The target is a HEAT repeat domain-containing protein from Bacillota, possibly a single domain of it.

Target sequence: MELIQEYLSLVTDVVFPKEFSEKAYFADFSKEHNRKVTRMRKIAAEIEQKYPELKSEFCKMLSHENAGVRIWVAHHVLEVMNCDKSYRKAALKEIRNQARTDKTANGFGEKVWLKEWYKSHPKDRWI

The binder is an 82-residue minibinder, starting from: DEKELEAAKKYAEKLIERLGEAFGDDDDFSELFDEAFEFLEDAEDLEEVFKLVASLFNMFARDQKFMEKVEEIAEEVDEELE

Co-folded model of the target and the binder:
């Protein structure tokens, strides 16, 4: 309950930062971004290790309406957790879709990630 | 305002330059950085600059080994432009 809501709150802030204040510099923005991402990853790991009953609810966020939420969840499902095969396939499909369709730096990042992922998981190319 | 936009663009430009120096051996990253400069040149408000910067941080934050380096680069750019 609280872990999943905390993850959603963090990922929402990461996906679309509200604003750049007049005195805020990008280094402060970078530190807060990295703190949030680090906490999101720890939440996924805690769910995997300590609260496996929450894994299904976590993985259902792969169907979230916001593409930014879906992509972060997809990465953590694959990198940090040991979810059911159907969820792992859905996560990989989301990453492939965004690699193909997102023309920003995010999309290129997904292409680079897939290249490296398939080197260490070659059978995943076919699922 | 206009001063904030120009300051943000200057920061983003320097950030992209430093990322290119740190990670530029990869042809895929070289294309990314070229596209980032074009996006930055065309940006008309702070929101567009923030989206570019956030996407760059998102890309590198997917790999934990890069997060600390990117944070160091961002700090260095802030200090240089202060």
């Amino acid at each position: 309950m609280e872990l999943i809501q905390e993850y959603l709150s963090l990922v929402t802030d990461v996906v679309f930062p509200k604003e750049f204040s007049e005195k805020a510099y990008f280094a402060d923005f970078s530190k807060e971004h990295n703190r949030k991402v680090t906490r999101m990853r720890k939440i996924a790991a805690e769910i995997e290790q300590k609260y496996p009953e929450l894994k299904s609810e976590f993985c259902k966020m792969l169907s979230h309406e916001n593409a930014g939420v879906r992509i972060w969840v997809a990465h953590h499902v694959l990198e940090v957790m040991n979810c059911d095969k159907s969820y792992r396939k859905a996560a990989l499909k989301e990453i492939r879709n965004q690699a193909r369709t997102d023309k920003t730096a995010n999309g290129f990042g997904e292409k680079v990630w897939l290249k490296e992922w398939y080197k260490s998981h070659p059978k995943d190319r076919w699922i | 305002d206009e001063k904030e936009l120009e300051a943000a663009k200057k920061y983003a430009e320097k950030l992209i330059e430093r990322l290119g120096e740190a990670f530029g051996d990869d042809d895929d990253f070289s294309e990314l950085f070229d596209e980032a400069f074009e996006f930055l040149e065309d940006a008309e408000d702070l929101e567009e600059v923030f989206k570019l910067v956030a996407s760059l941080f998102n890309m590198f934050a997917r790999d934990q080994k890069f997060m600390e380096k990117v944070e160091e680069i961002a700090e260095e750019v802030d200090e240089e432009l202060e």

The target's site is largely helical. It includes a hydrophobic patch (Pro17, Phe20, Phe26, Phe29), a polar stretch (Ser30, Lys31, His33, Asn34) and a flank running from Lys103 to Lys115. All structures and outcomes here are computed predictions, untested by experiment. Each mutant is made from the best design so far and compared with it, and every replacement is in the binder.

## Mutant 1

How do p.Val53Ala and p.Ser55Ala, both in helix 3, rate as a change to binding?

Result: Neutral, most likely, so neither is kept. Ala53 still meets target Phe26 and Phe29, while Ala55 sits closer to target Ala105 and Asn106 than serine does. Opposing effects could be cancelling out.

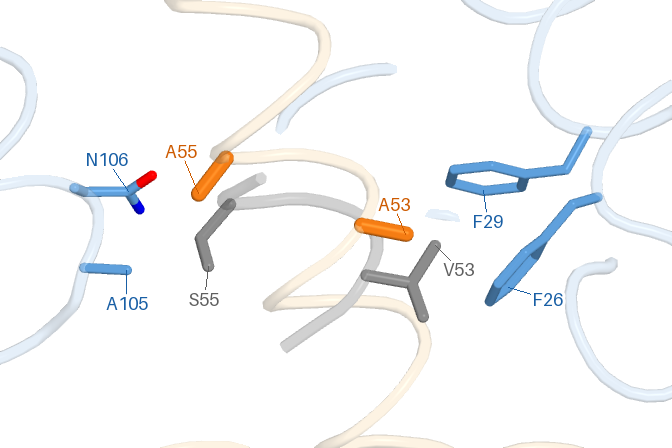
p.Val53Ala and p.Ser55Ala beside target Phe26, Phe29, Ala105 and Asn106, with old side chains gray, new ones orange and target residues blue. These views use one predicted model apiece and draw its polar contacts as dashes; the discussion ignores those that don't recur across predictions.

## Mutant 2

Do p.Glu4Ala in helix 1 and p.Ala54Leu in helix 3 favour binding or disfavour it?

Result: They strongly favour predicted binding, and both are carried forward. Ala4 removes a negative charge near target Glu22. Where Ala54 meets only target Phe29, leucine also reaches Phe16 and His33. Less repulsion and fuller hydrophobic packing may both contribute.

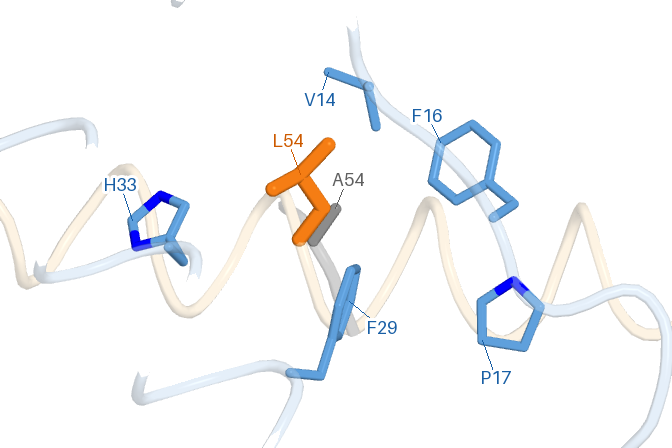
p.Ala54Leu with target Phe16, Phe29 and His33.

## Mutant 3

Would you expect p.Phe57Glu in helix 3 to help engage the target?

Result: No, it should hinder engagement. Phenylalanine lies against target Phe29, Ser30 and His33. Glutamate hydrogen-bonds to Ser30 but loses Phe29, probably a poor exchange that puts charge beside a hydrophobic patch.

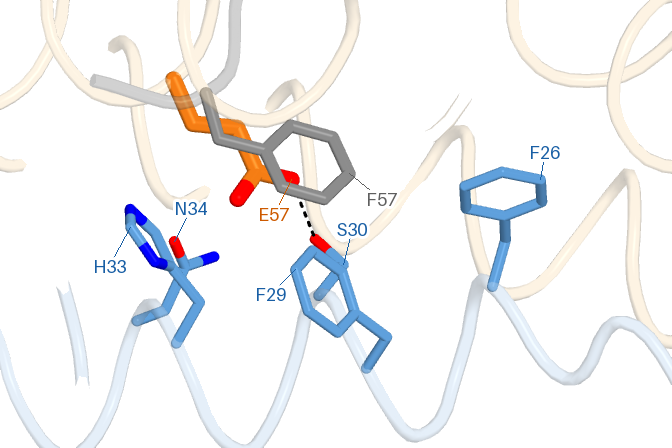
p.Phe57Glu with target Phe29, Ser30 and His33.

## Mutant 4

What is the expected outcome of p.Phe50Leu in helix 3?

Result: Probably diminished binding. The ring spans target Phe16, Pro17, Phe20, Phe26 and Phe29, whereas leucine keeps only Phe20. Being hydrophobic seems insufficient here without the ring's breadth.

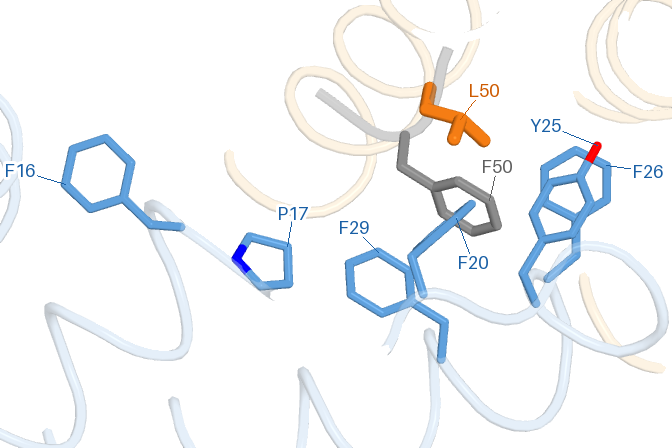
p.Phe50Leu with target Phe16, Pro17, Phe20, Phe26 and Phe29.

## Mutant 5

Is p.Phe39His in helix 2 bad news for binding?

Result: No, predicted binding rises, and His39 is kept. Phenylalanine rests on target Lys103, Thr104 and Ala105, while histidine only grazes Lys103. Elsewhere, binder Leu54 gains target Pro17, and binder Gln64 gains target Arg41. The binder may settle differently, but the local contacts do not explain the gain.

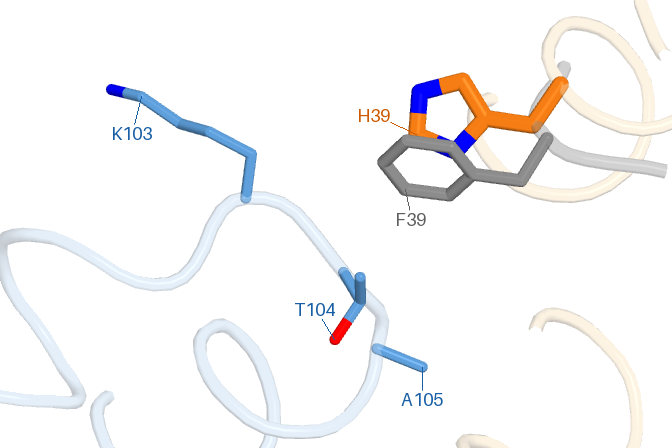
p.Phe39His with target Lys103, Thr104 and Ala105.

## Mutant 6

If p.Ser55Ala were made alone in helix 3, would binding suffer?

Result: Yes, it is predicted to suffer. Alanine keeps serine's contact with target Ala105 and adds Asn106, so the contacts offer no explanation. Its neutral showing in mutant 1 came with a second replacement and an earlier design.

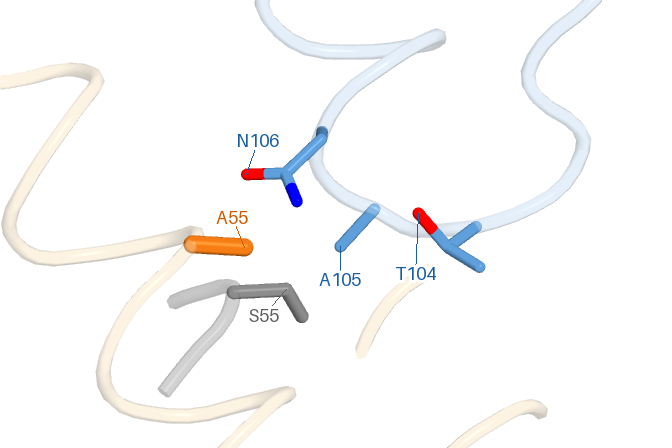
p.Ser55Ala with target Ala105 and Asn106.

## Mutant 7

How do p.Ala12Val in helix 1 and p.Leu54Ser in helix 3 rate?

Result: Very harmful to binding, most likely. Either residue at position 12 only brushes target Phe26. Leu54 nestles against target Pro17 and Phe29, while the small, polar serine just skims Val14 and Pro17. Lost hydrophobic packing is the likelier cause, though neither replacement is tested alone.

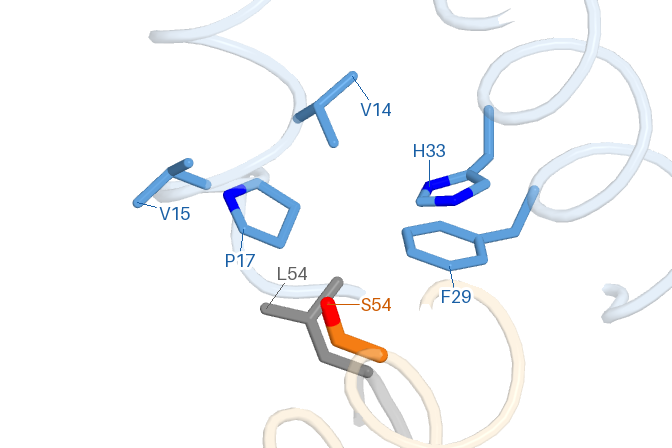
p.Leu54Ser with target Val14, Pro17 and Phe29.

## Mutant 8

Do p.Ala7His in helix 1 and p.Glu71Trp in helix 4 favour binding or disfavour it?

Result: They strongly disfavour it in the model. Position 7 has no lasting target contact either way. Tryptophan, like glutamate, meets target Ser30 and Lys31, but loses the hydrogen bond to Asn34. Bulk may suit this polar stretch poorly, although His7 could share the blame.

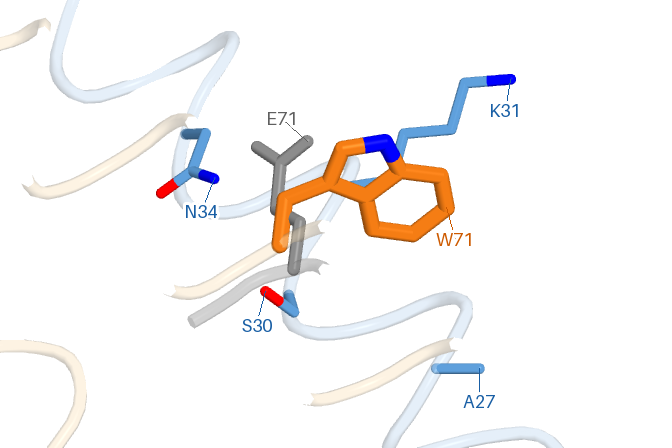
p.Glu71Trp with target Ser30, Lys31 and Asn34.

## Mutant 9

Would you expect p.Leu32Tyr in helix 2 to help engage the target?

Result: No, it should weaken engagement. Both side chains lie on target Ala105 and Phe108, so the larger ring finds no new partner. Binder Gln64 loses target Arg41 and binder Asp78 loses its packing with target Phe26, perhaps reflecting a shifted fit.

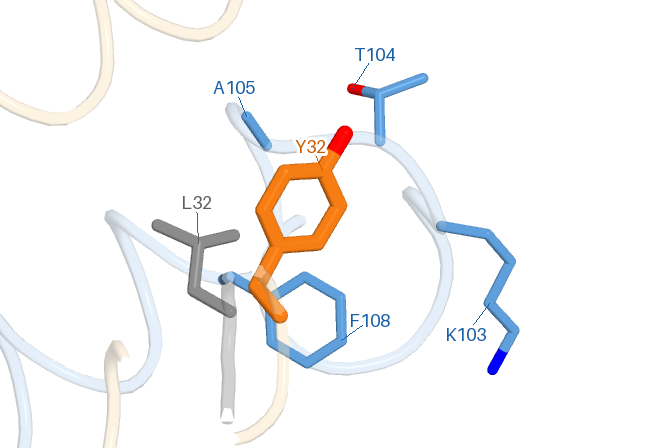
p.Leu32Tyr with target Ala105 and Phe108.

## Mutant 10

What is the expected outcome of p.Tyr11Arg in helix 1?

Result: Probably improved binding, and Arg11 is carried forward. Arginine preserves tyrosine's contact with target Phe26 and adds a hydrogen bond to the backbone of target Ala24. Its long stem and polar tip plausibly suit the edge of the hydrophobic patch.

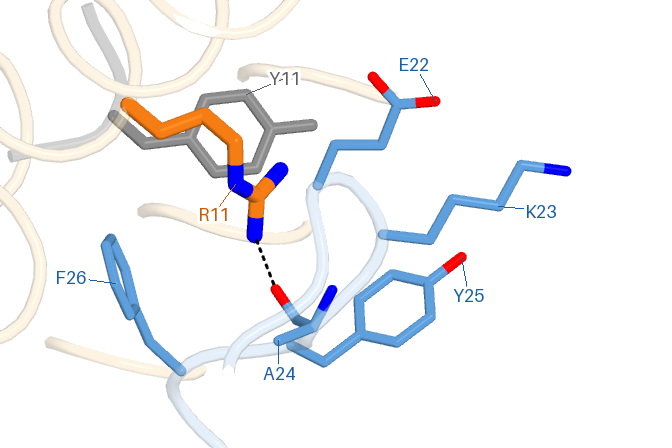
p.Tyr11Arg with target Ala24 and Phe26.

## Mutant 11

Is p.Phe29Trp in helix 2 bad news for binding?

Result: No, the prediction is neutral, and the replacement is not kept. The binder's phenylalanine hardly reaches target Phe108. Tryptophan rests on target Val112, but binder Ser55 loses target Ala105, possibly offsetting the gain.

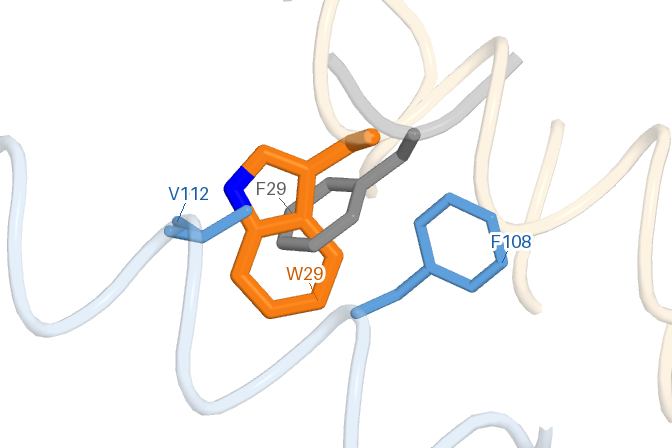
p.Phe29Trp with target Phe108 and Val112.

## Mutant 12

If p.Asp78Trp were made in helix 4, would binding suffer?

Result: Yes, predicted binding suffers greatly. Aspartate hydrogen-bonds to the backbone of target Phe26 and Ala27. Tryptophan spreads over target Glu22, Lys23, Phe26 and Ala27 but makes neither bond, and binder Arg11 loses its bond to target Ala24. Extra surface apparently cannot replace these anchors.

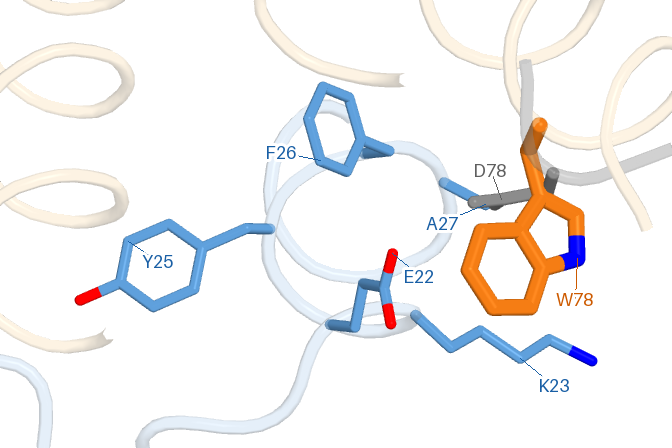
p.Asp78Trp with target Glu22, Lys23, Phe26 and Ala27.

## Mutant 13

How does p.Glu71Lys in helix 4 rate as a change to binding?

Result: Harmful, most likely. Lysine makes only glancing contact with target Ser30, Lys31 and Asn34, giving up glutamate's packing and its hydrogen bond to Asn34. A positive charge beside Lys31 may add to the cost.

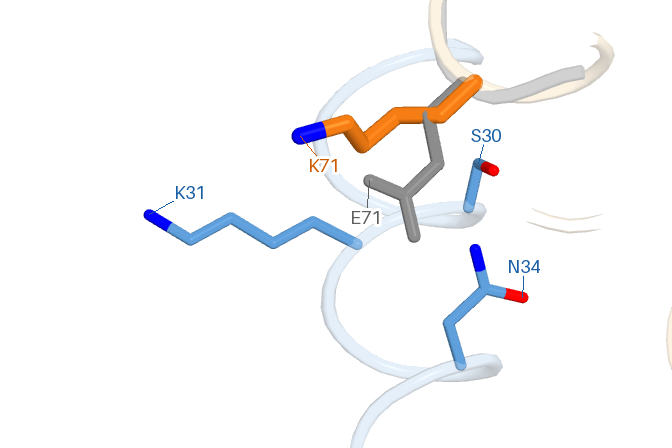
p.Glu71Lys with target Ser30, Lys31 and Asn34.

## Mutant 14

Does p.Ala61Lys in helix 3 favour binding or disfavour it?

Result: It strongly disfavours predicted binding. Alanine sits against target Val37. Lysine instead reaches target Ile71, Trp72 and His75, with a hydrogen bond to Asn106 and a salt bridge to Glu110. However, binder Leu54 loses target Phe29 and binder Arg11 loses its bond to target Ala24, suggesting that the long side chain displaces the binder.

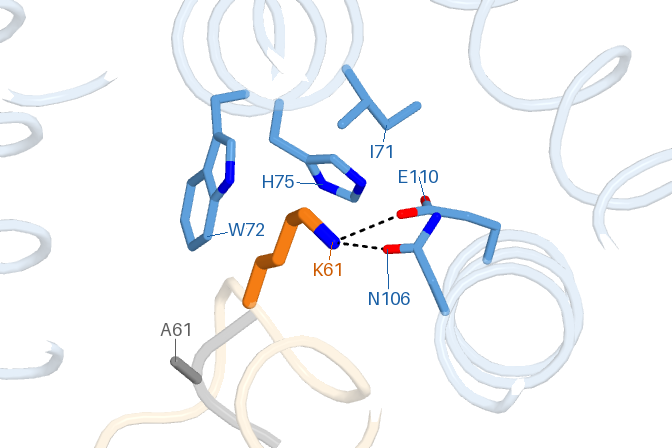
p.Ala61Lys with target Ile71, Trp72, His75, Asn106 and Glu110, the old binder laid onto the new pose.

## Mutant 15

Would you expect p.Glu35Lys in helix 2 and p.Met59Tyr in helix 3 to help engage the target?

Result: No, they should hinder engagement. Lys35 reaches target Phe108, where glutamate has no stable contact. Tyr59 keeps methionine's contact with target Gly109 and adds Val112. Binder Leu32 loses target Ala105, so crowding is possible, but neither replacement can be singled out.

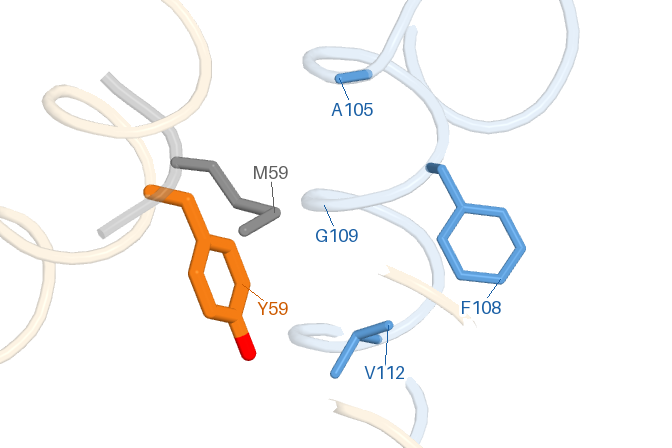
p.Met59Tyr with target Gly109 and Val112.

## Mutant 16

What is the expected outcome of p.Glu71Gln in helix 4?

Result: Probably diminished binding. Glutamine hydrogen-bonds to target Ser30 and the backbone of Ala27 and Lys31, but not to Asn34. All three substitutes for Glu71 lose that bond and the negative charge, so either may matter.

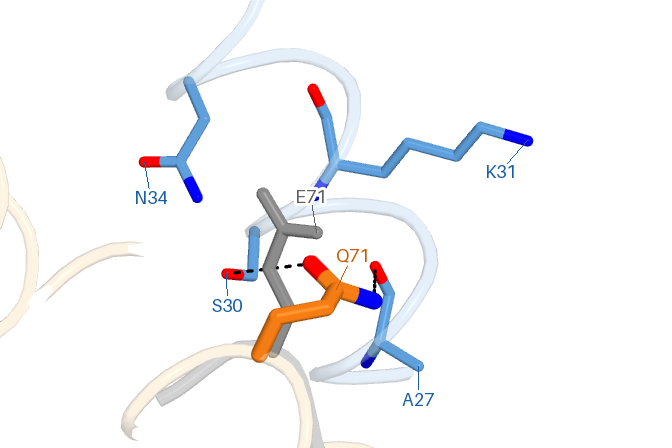
p.Glu71Gln with target Ala27, Ser30, Lys31 and Asn34.

## Mutant 17

Are p.Leu19Val in helix 1 and p.Met59Tyr in helix 3 bad news for binding?

Result: Yes, predicted binding falls sharply. Position 19 makes no consistent target contact, though valine might disturb the binder's own helix. Tyr59 again adds target Val112 to Gly109. Its presence in two poorer mutants makes it suspect, but it is never tested alone.

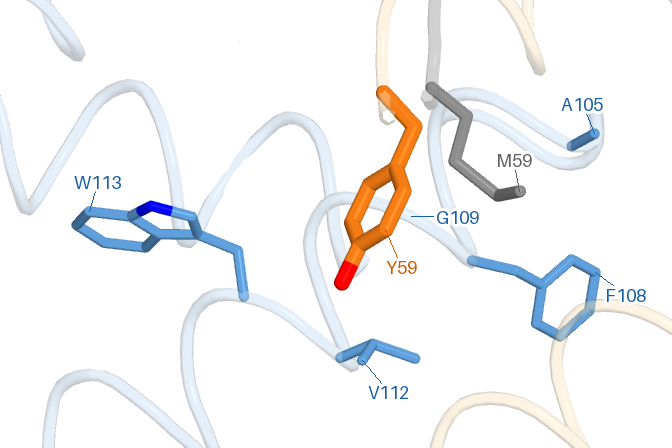
p.Met59Tyr with target Gly109 and Val112.

## What this target wants

The best design overall is mutant 10, carrying p.Glu4Ala, p.Tyr11Arg, p.Phe39His and p.Ala54Leu. It is predicted to bind far better than the starting design, with a confidently modelled interface.

Final sequence: DEKALEAAKKRAEKLIERLGEAFGDDDDFSELFDEAFEHLEDAEDLEEVFKLVLSLFNMFARDQKFMEKVEEIAEEVDEELE

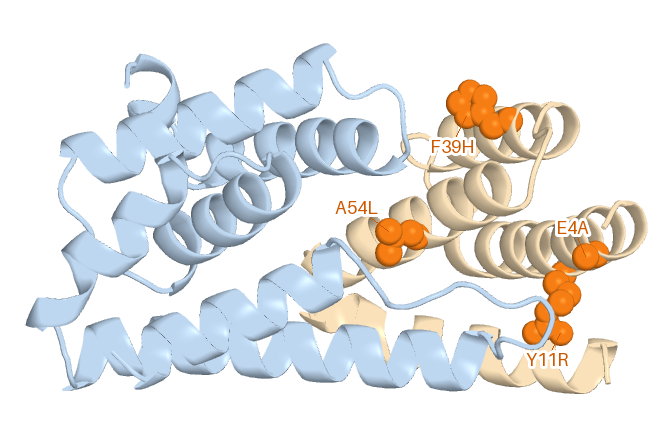
The final complex, with the target pale blue, the binder pale orange and side chains that differ from the start as orange spheres.

The predictions favour covering the target's Pro17, Phe20, Phe26 and Phe29 with large hydrophobic side chains: aromatic rings at binder positions 50 and 57, and probably leucine at 54. Around that patch they favour specific hydrogen bonds, from binder Arg11 and Asp78 to the target backbone at Ala24, Phe26 and Ala27, and from binder Glu71 to target Asn34.

On the binder, they also favour a small residue at 61, leucine over tyrosine at 32, serine at 55, histidine over phenylalanine at 39 and, less certainly, methionine at 59 and no negative charge at 4. Binder Asp28 and Arg62 form salt bridges with target Lys115 and Glu110, though neither is tested by replacement.

The predictions argue against shrinking or charging the binder's central hydrophobic residues, and against trading its polar anchors for bulk. New contacts alone are a poor guide, since several larger side chains reach more of the target yet lower predicted binding.